Side chain choices for a nanobody against a bacterial DUF6881 protein

The nanobody covered a surface of a bacterial DUF6881 domain-containing protein that was built mostly from loops, with some strand residues and a little helix. Part of that surface was hydrophobic, while the rest offered charged side chains and exposed backbone.

Target sequence: MSRRTYIMVDHVHCHGDMPVRICSELDENRYELRKVEVFRDGSIGYAYDDIEAGPTGLGKLPVPPLEEIAQDPYEIFFPKEITQEEFEQIWKEIVEGAR

Starting nanobody sequence: QVQLQESGGGLVQAGGSLRLSCTTSGFISSVRFISWFRQAPGEEREFVGAIKNLYNGFDYADSVKGRFTISRDNAKNTFYLQMNSLKTEDTAVYYCAAGSTSHYDRVESAKYWGQGTQVTVSS

Backbone model:
């Protein structure tokens, strides 16, 4: 039972040091397996296994359910589930294209 | 810019409790984490615990887990470190810190630091 979840979270803010979009592949326990972050200037970060590019790293804690992310008391997030195909396209263009 | 100021340190007996405050000025939403670090004399700064501005998360060093709790009061622009069941090895200068990477537990990832507040735990 290795069901994976793919999510995209848009984060509304005006800061250059914070990502505006976060795309994640999660395992069945919602731990991050792969992650891409997109910043306001178009720069990117990514992480998988023990590989990190830019400021981006895999979290040590499970990602909360989407409704909890959407109801964050301090920040404005727009989370959604995406398909594996959508995530793989993003991964290919950003991570494999950057190699 | 974010500026950080710690307060609430002091002398306490082992087994006691103390609450530290980290008052922030500037936009707290401009950082990815607020972390507490501590440094005993002759030692390197070590991670104590953090609250992340992404996905509302908390993490703690194993040495303090279950004894220390971080909380946040947005109305006062203040983060708290509640320290319970204090031990003599908790004696250190405590710093709040903030940064813009995902690495909330690494000293080199913190961009902003407070001046520190002394906690002394007597036996």
């Amino acid at each position: 039972m290795s069901r994976r979840t793919y999510i995209m979270v848009d984060h509304v803010h005006c800061h250059g040091d914070m990502p505006v979009r976060i795309c994640s592949e999660l395992d069945e326990n919602r731990y991050e397996l792969r992650k891409v972050e997109v910043f306001r200037d178009g720069s990117i970060g990514y992480a998988y296994d023990d590989i990190e590019a830019g400021p981006t790293g895999l979290g040590k804690l499970p990602v909360p359910p989407l409704e909890e992310i959407a109801q964050d008391p301090y920040e404005i997030f727009f989370p959604k589930e995406i398909t594996q195909e959508e995530f793989e396209q993003i991964w290919k263009e950003i991570v494999e294209g950057a190699r | 810019q974010v500026q950080l100021q710690e307060s609430g340190g002091g002398l306490v007996q082992a087994g006691g409790s103390l609450r530290l405050s980290c008052t922030t000025s500037g936009f707290i939403s401009s950082v990815r984490f607020i972390s507490w670090f501590r440094q005993a004399p002759g030692e390197e700064r070590e991670f104590v615990g953090a609250i992340k501005n992404l996905y509302n998360g908390f993490d703690y060093a194993d040495s303090v887990k279950g004894r220390f709790t971080i909380s946040r009061d947005n109305a006062k622009n203040t983060f708290y470190l509640q320290m319970n069941s204090l031990k003599t090895e908790d004696t250190a200068v405590y710093y709040c810190a903030a940064g813009s990477t995902s690495h909330y537990d690494r000293v080199e990832s913190a961009k902003y630091w407070g001046q520190g507040t002394q906690v002394t735990v007597s036996s």

All structures and outcomes here were computed rather than measured, with each edit judged by how its predicted interface scored against that of the best design so far, called the current lead. Numbering runs sequentially along each chain and follows no antibody scheme.

At the start, the binder's CDR1 lay against target His15 and formed a salt bridge from its Arg32 to target Glu37. CDR2 placed Leu54 and Tyr55 on a hydrophobic patch that included target Val9, Ile22, Pro64, Ile69 and Phe77. CDR3 met target Asp17 and the stretch from Glu52 to Lys60, and the framework rested on target Tyr74.

The first trial, Lys52Leu in CDR2, was far superior by the score and became the current lead. Both side chains only grazed target Leu61. Elsewhere, binder Tyr55 gained contact with target Val63, and binder Arg32 no longer sat near the like charge of target Lys35. Leucine may have spared the cost of partly burying a charge beside a hydrophobic residue, though its direct contacts did not explain so large an effect.

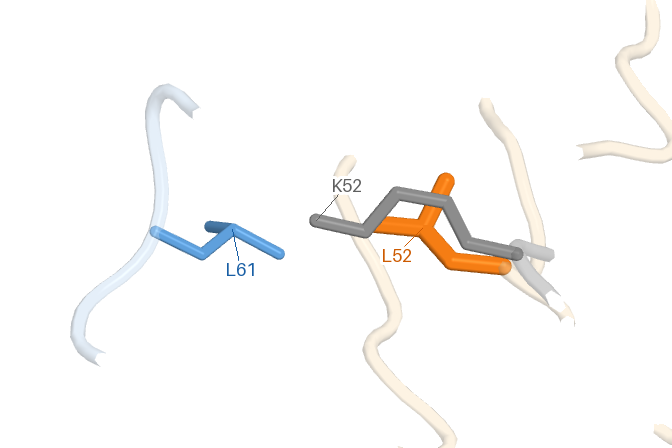
Lys52Leu beside target Leu61, with the old side chain in gray, the new one in orange and the target in blue. Dashes in these pictures mark polar contacts in a single prediction; the discussion ignores those that don't recur across predictions.

Arg32Tyr, in CDR1, was predicted to be damaging and was dropped. Tyrosine kept the contact with target Met18 and added Pro19, but it offered only a hydrogen bond to target Glu37, where arginine had made a salt bridge. The extra packing apparently did not repay the loss of a positive partner for that carboxylate.

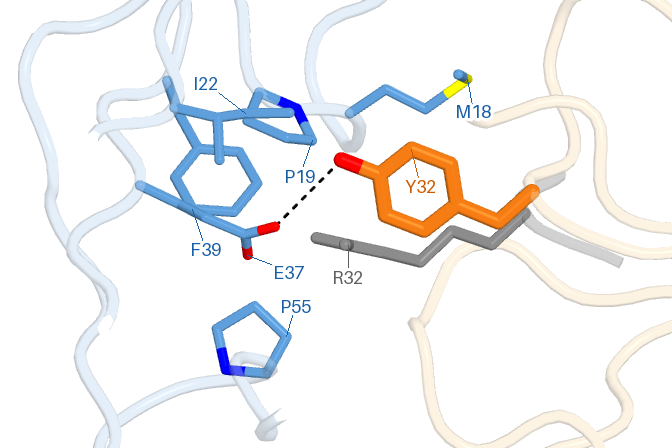
Arg32Tyr with target Met18, Pro19 and Glu37.

In CDR3, Ser102Tyr was predicted to be tolerated, with no gain to displace the current lead. Serine had rested on target Gly57 and hydrogen bonded to its backbone. Tyrosine lay across target Thr56 and Gly57 and hydrogen bonded to Lys35 and Glu37 instead. The richer contacts may have brought little because polar groups must give up water to pair with each other.

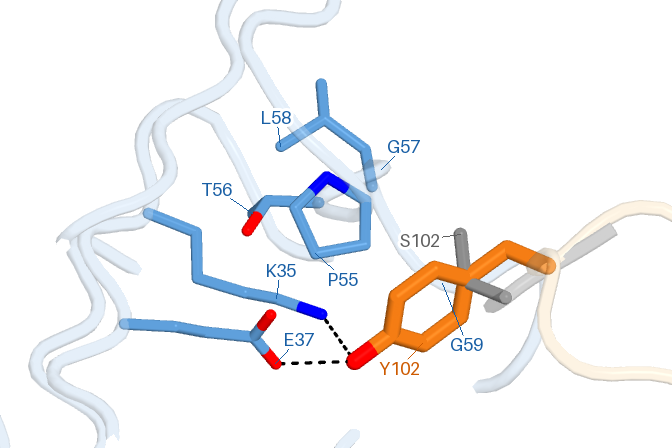
Ser102Tyr among target Lys35, Glu37, Thr56 and Gly57.

Ser102Pro, at the same position, was superior by the score and was carried forward. Proline stayed against target Gly57 without serine's hydrogen bond, while binder Arg32 gained a hydrogen bond to the backbone of target Pro55. Proline restricts its own backbone, so it plausibly held CDR3 in a shape that suited this target loop.

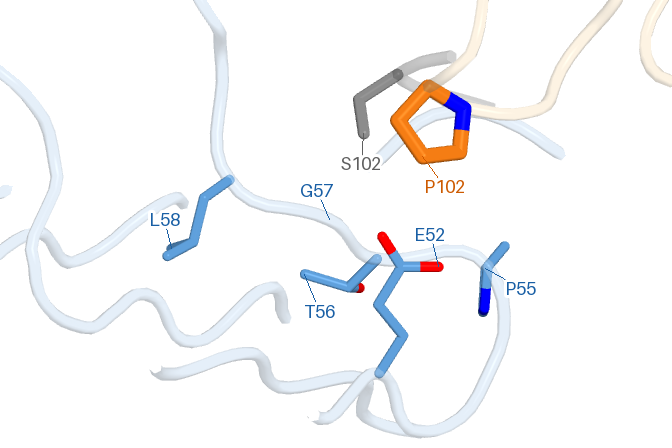
Ser102Pro next to target Pro55, Thr56 and Gly57.

The CDR2 edit Tyr55Phe came out inferior by the score, so tyrosine stayed. Either ring contacted target Val9, Val63, Pro64, Ile69 and Phe77, and binder Leu54 even picked up target Met18 after the edit. Only a hydroxyl had been removed, and the contacts did not show why that mattered.

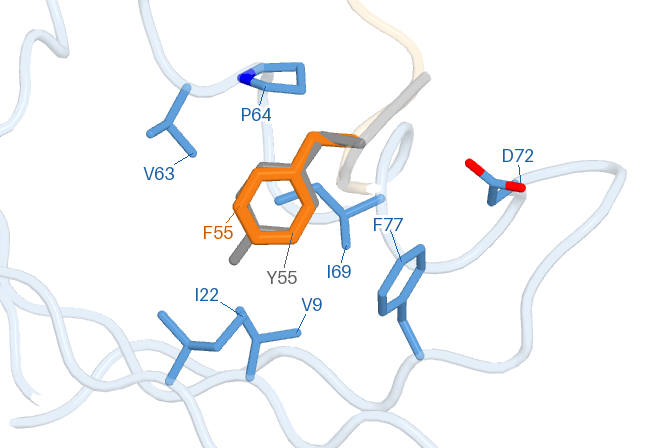
Tyr55Phe with target Val9, Val63, Pro64, Ile69 and Phe77.

Asn53Arg, also in CDR2, left the score about level and was not kept. Asparagine had only brushed target Glu75 and Phe77, whereas arginine lay against target Met18 and Glu75 and formed a salt bridge with the latter. The cost of ordering and desolvating a long, flexible side chain may have cancelled the value of that ion pair.

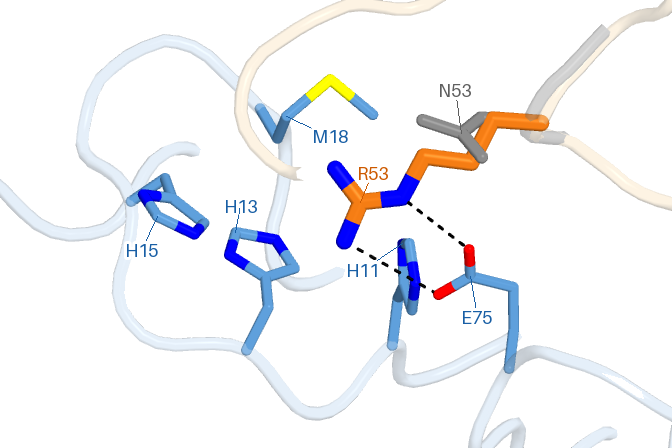
Asn53Arg near target Met18 and Glu75.

Val31Met in CDR1 was predicted to be neutral, and the current lead stood. Methionine, like valine, made only glancing contact with target Met18. Small shifts appeared nearby, such as binder Ser29 replacing Phe27 in packing against target His15, but position 31 itself seemed too peripheral for the extra length to count.

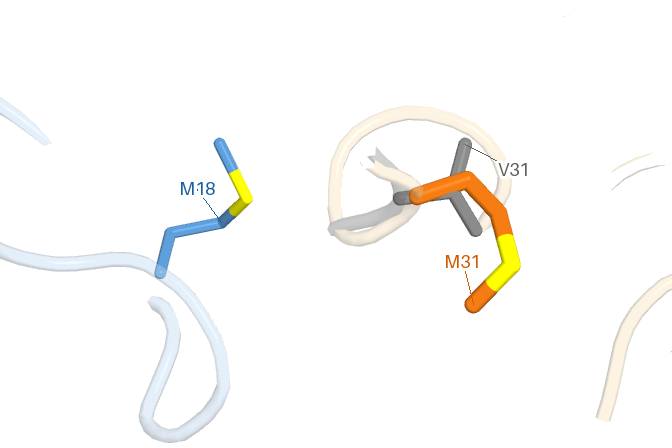
Val31Met beside target Met18.

Back in CDR2, Asn53Ile was predicted to be tolerated without benefit and was set aside. Isoleucine sat more closely on target Glu75 than asparagine had, and binder Arg72 gained a salt bridge to that glutamate, while binder Ser29 lost its hydrogen bond to target His15. With polar, charged and hydrophobic residues faring alike, position 53 appeared permissive.

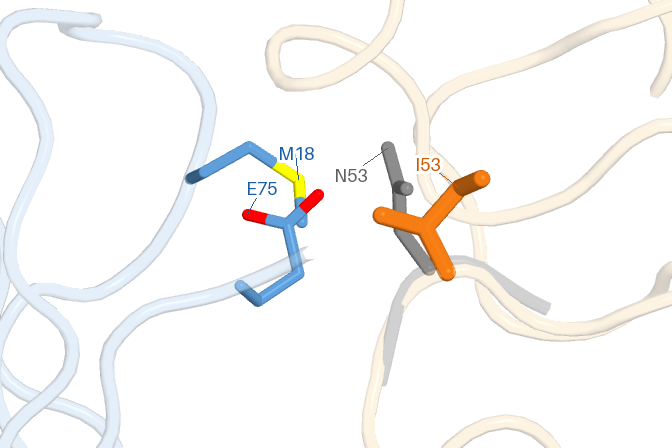
Asn53Ile with target Met18 and Glu75.

Ser30Tyr in CDR1 was inferior to the current lead by the score. Tyrosine rested on target His15 as serine had, but binder Phe27 lost its own contact with that histidine. The larger ring may have crowded out its neighbour, a loss that new contact between binder Asn53 and target Glu75 did not appear to offset.

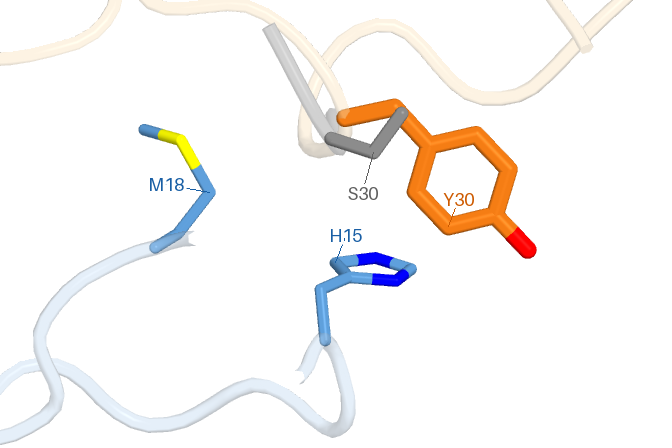
Ser30Tyr near target His15 and Met18.

The CDR3 edit Pro102Leu was predicted to be severely damaging, and proline remained. Where proline had sat against target Gly57, leucine merely skimmed Lys35, Gly57, Leu58 and Gly59. Binder Arg32 also lost its hydrogen bond to target Pro55. Bulk alone was an unlikely cause, since tyrosine had matched serine here. More probably, leucine gave up both proline's rigidity and the close fit on Gly57 that the other variants shared.

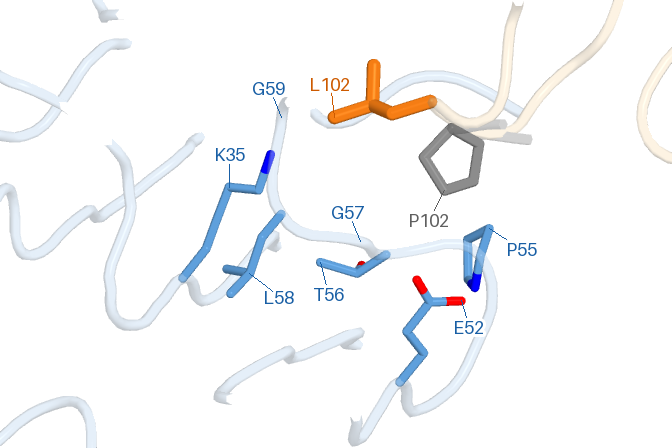
Pro102Leu with target Lys35, Gly57, Leu58 and Gly59.

Arg32Tyr was then tried on the lead carrying Pro102, where it was far inferior by the score. Tyrosine retained only the contact with target Met18, losing the salt bridge to Glu37 and the hydrogen bond to the Pro55 backbone. The penalty may have exceeded the earlier one because arginine was now doing more, and this time tyrosine formed no substitute bond to Glu37.

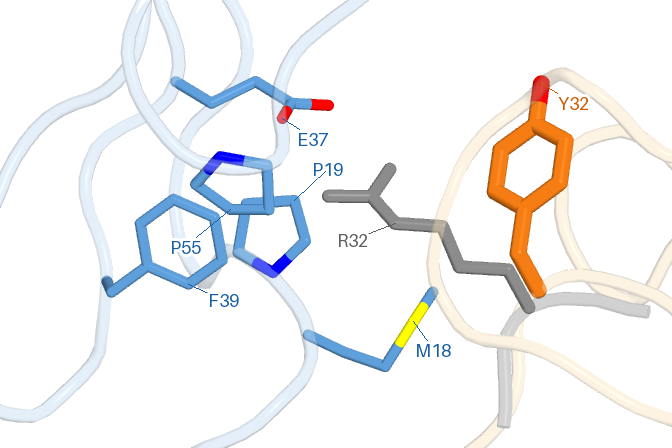
Arg32Tyr among target Met18, Glu37 and Pro55.

Asn56Leu in CDR2 was predicted to be advantageous and joined the current lead. Asparagine had contacted target Tyr74, and leucine covered both that ring and Pro73. Binder Leu52 also settled onto target Leu61, and binder Leu54 onto target Met18 and Pro19, although binder Arg32 lost its hydrogen bond to target Pro55. Proline and tyrosine rings present nonpolar faces, which probably suited leucine better than an amide.

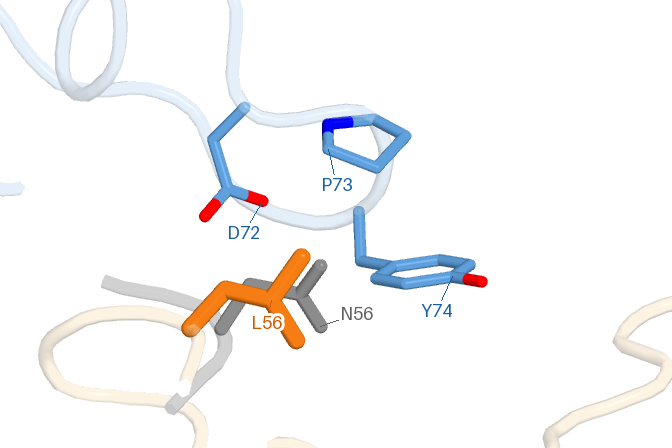
Asn56Leu beside target Asp72, Pro73 and Tyr74.

Lys111His, in CDR3, made no real difference to the score and was not adopted. Lysine had formed a salt bridge with target Asp17 in the starting design but hardly reached it in the current lead. Histidine made no lasting contact with the target, so there had seemingly been little left to lose.

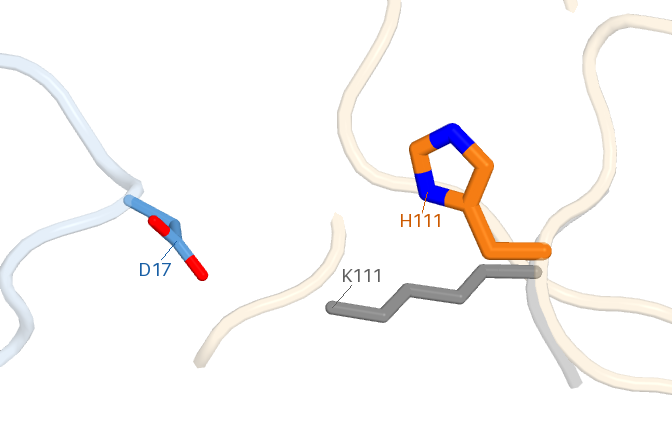
Lys111His with target Asp17.

The prediction for Tyr104Val, also in CDR3, was that it was strongly damaging, and it was discarded. Tyrosine had touched target Lys60 and Leu61 only lightly, and valine had no consistent contact. Binder Asp59 traded packing on target Leu61 for a salt bridge with Lys60, and binder Leu54 lost target Pro19. Such light direct contact could not account for the drop, so the ring may have been supporting the binder's own loops.

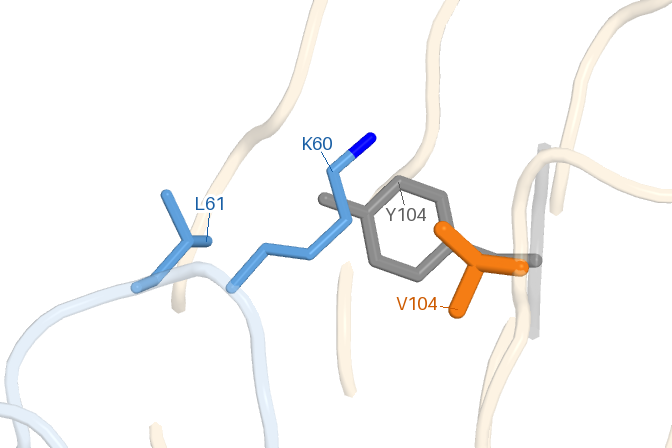
Tyr104Val near target Lys60 and Leu61.

Tyr55Phe, repeated with Leu56 in place, was predicted to be tolerated, though it did not replace the current lead. Phenylalanine kept all of tyrosine's hydrophobic partners and added target Ile22, while binder Leu54 shifted from target Ile22 to His11. Taken together, the two trials suggested that the ring did most of the work and that the hydroxyl's value depended on its surroundings.

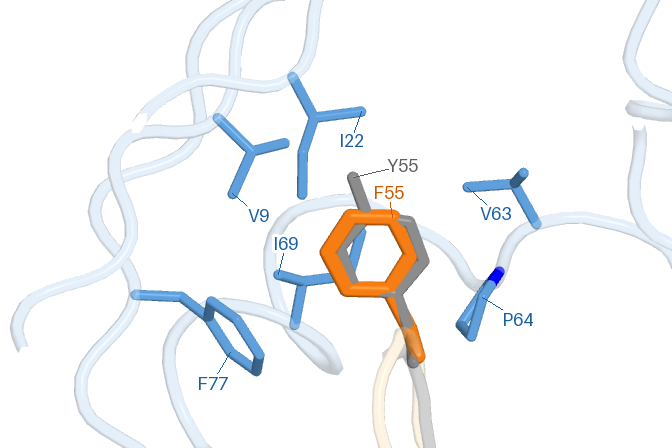
Tyr55Phe among target Val9, Ile22, Val63, Pro64, Ile69 and Phe77.

Next door, Leu54Trp was far inferior by the score and was rejected. Leucine had fitted among target Met18, Pro19, Ile22 and Phe77, of which tryptophan kept only Phe77. Binder Leu52 also came away from target Leu61, and binder Tyr55 from target Val63 and Phe77. The indole was probably too large for the space and pushed the surrounding loop outward.

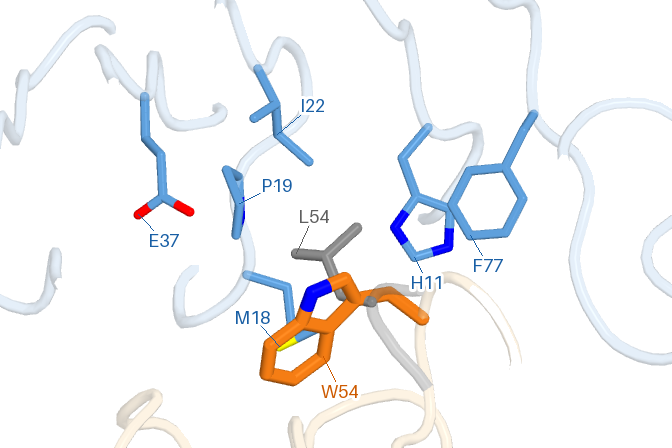
Leu54Trp with target Met18, Pro19, Ile22 and Phe77.

Thr101Val in CDR3 scored on a par with the current lead, which was retained. Replacing the hydroxyl with a methyl turned a faint contact with target Pro55 into closer packing. Binder Arg32 regained its hydrogen bond to that proline's backbone, and binder Asp59 paired with target Lys60, but these additions brought no net predicted benefit.

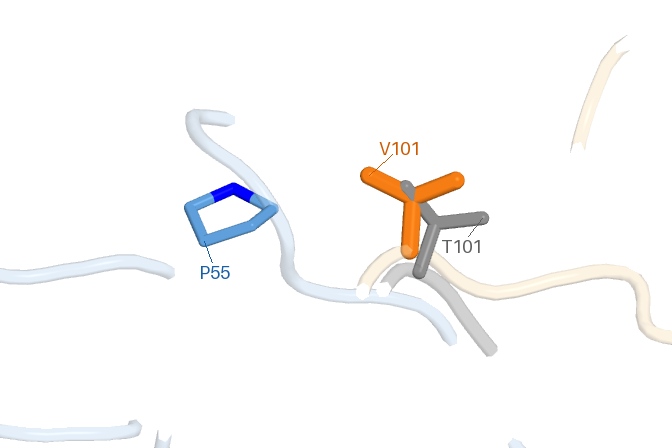
Thr101Val beside target Pro55.

Leu56Asp in CDR2 was predicted to be highly damaging, so leucine was kept. Aspartate abandoned the packing on target Pro73 and Tyr74 and put a negative charge near target Asp72, while binder Leu54 lost target Pro19. Repulsion on top of lost nonpolar contact would explain the order at this position, with leucine ahead of asparagine and aspartate far behind leucine.

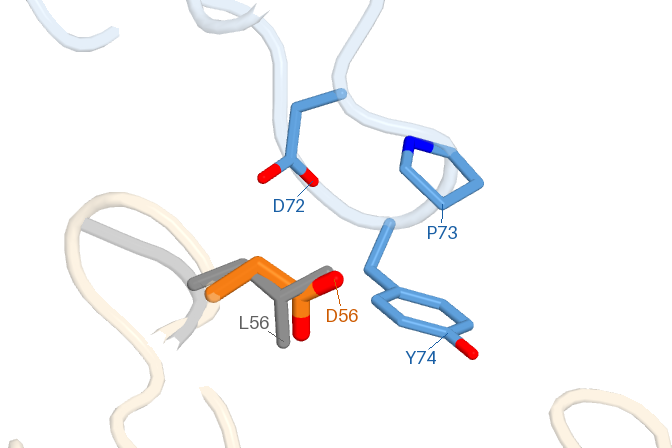
Leu56Asp with target Asp72, Pro73 and Tyr74.

The best design overall carried Lys52Leu, Asn56Leu and Ser102Pro. It was far superior to the start by the score, and its interface was predicted with confidence.

Final nanobody sequence: QVQLQESGGGLVQAGGSLRLSCTTSGFISSVRFISWFRQAPGEEREFVGAILNLYLGFDYADSVKGRFTISRDNAKNTFYLQMNSLKTEDTAVYYCAAGSTPHYDRVESAKYWGQGTQVTVSS

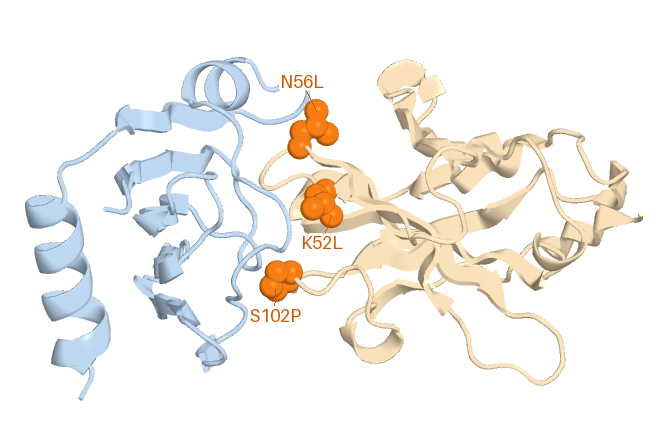
The final complex, with the target in pale blue, the binder in pale orange and the side chains changed by Lys52Leu, Asn56Leu and Ser102Pro as orange spheres.

Against this target, the predictions favored a hydrophobic CDR2 with side chains of the proper size. That meant leucine at binder position 52 by target Leu61, leucine at 54 among target Met18, Pro19, Ile22 and Phe77, and leucine at 56 on target Pro73 and Tyr74. Position 55 covered the patch around target Pro64 and Ile69 with an aromatic ring, tyrosine being the safer choice.

Around that core, they favored arginine at binder position 32 to pair with target Glu37, proline at 102 against target Gly57, and tyrosine at 104 despite its light contact. Binder His103 and Asp105 made polar contacts with target Glu52 and Lys60, respectively, but were never varied. Binder positions 31, 53, 101 and 111 accepted the substitutions tried without gain. The choices the predictions disfavored were lysine at 52, aspartate at 56 near target Asp72, a bulky ring at 30 or 54, tyrosine in place of the charge at 32, leucine at 102 and valine at 104.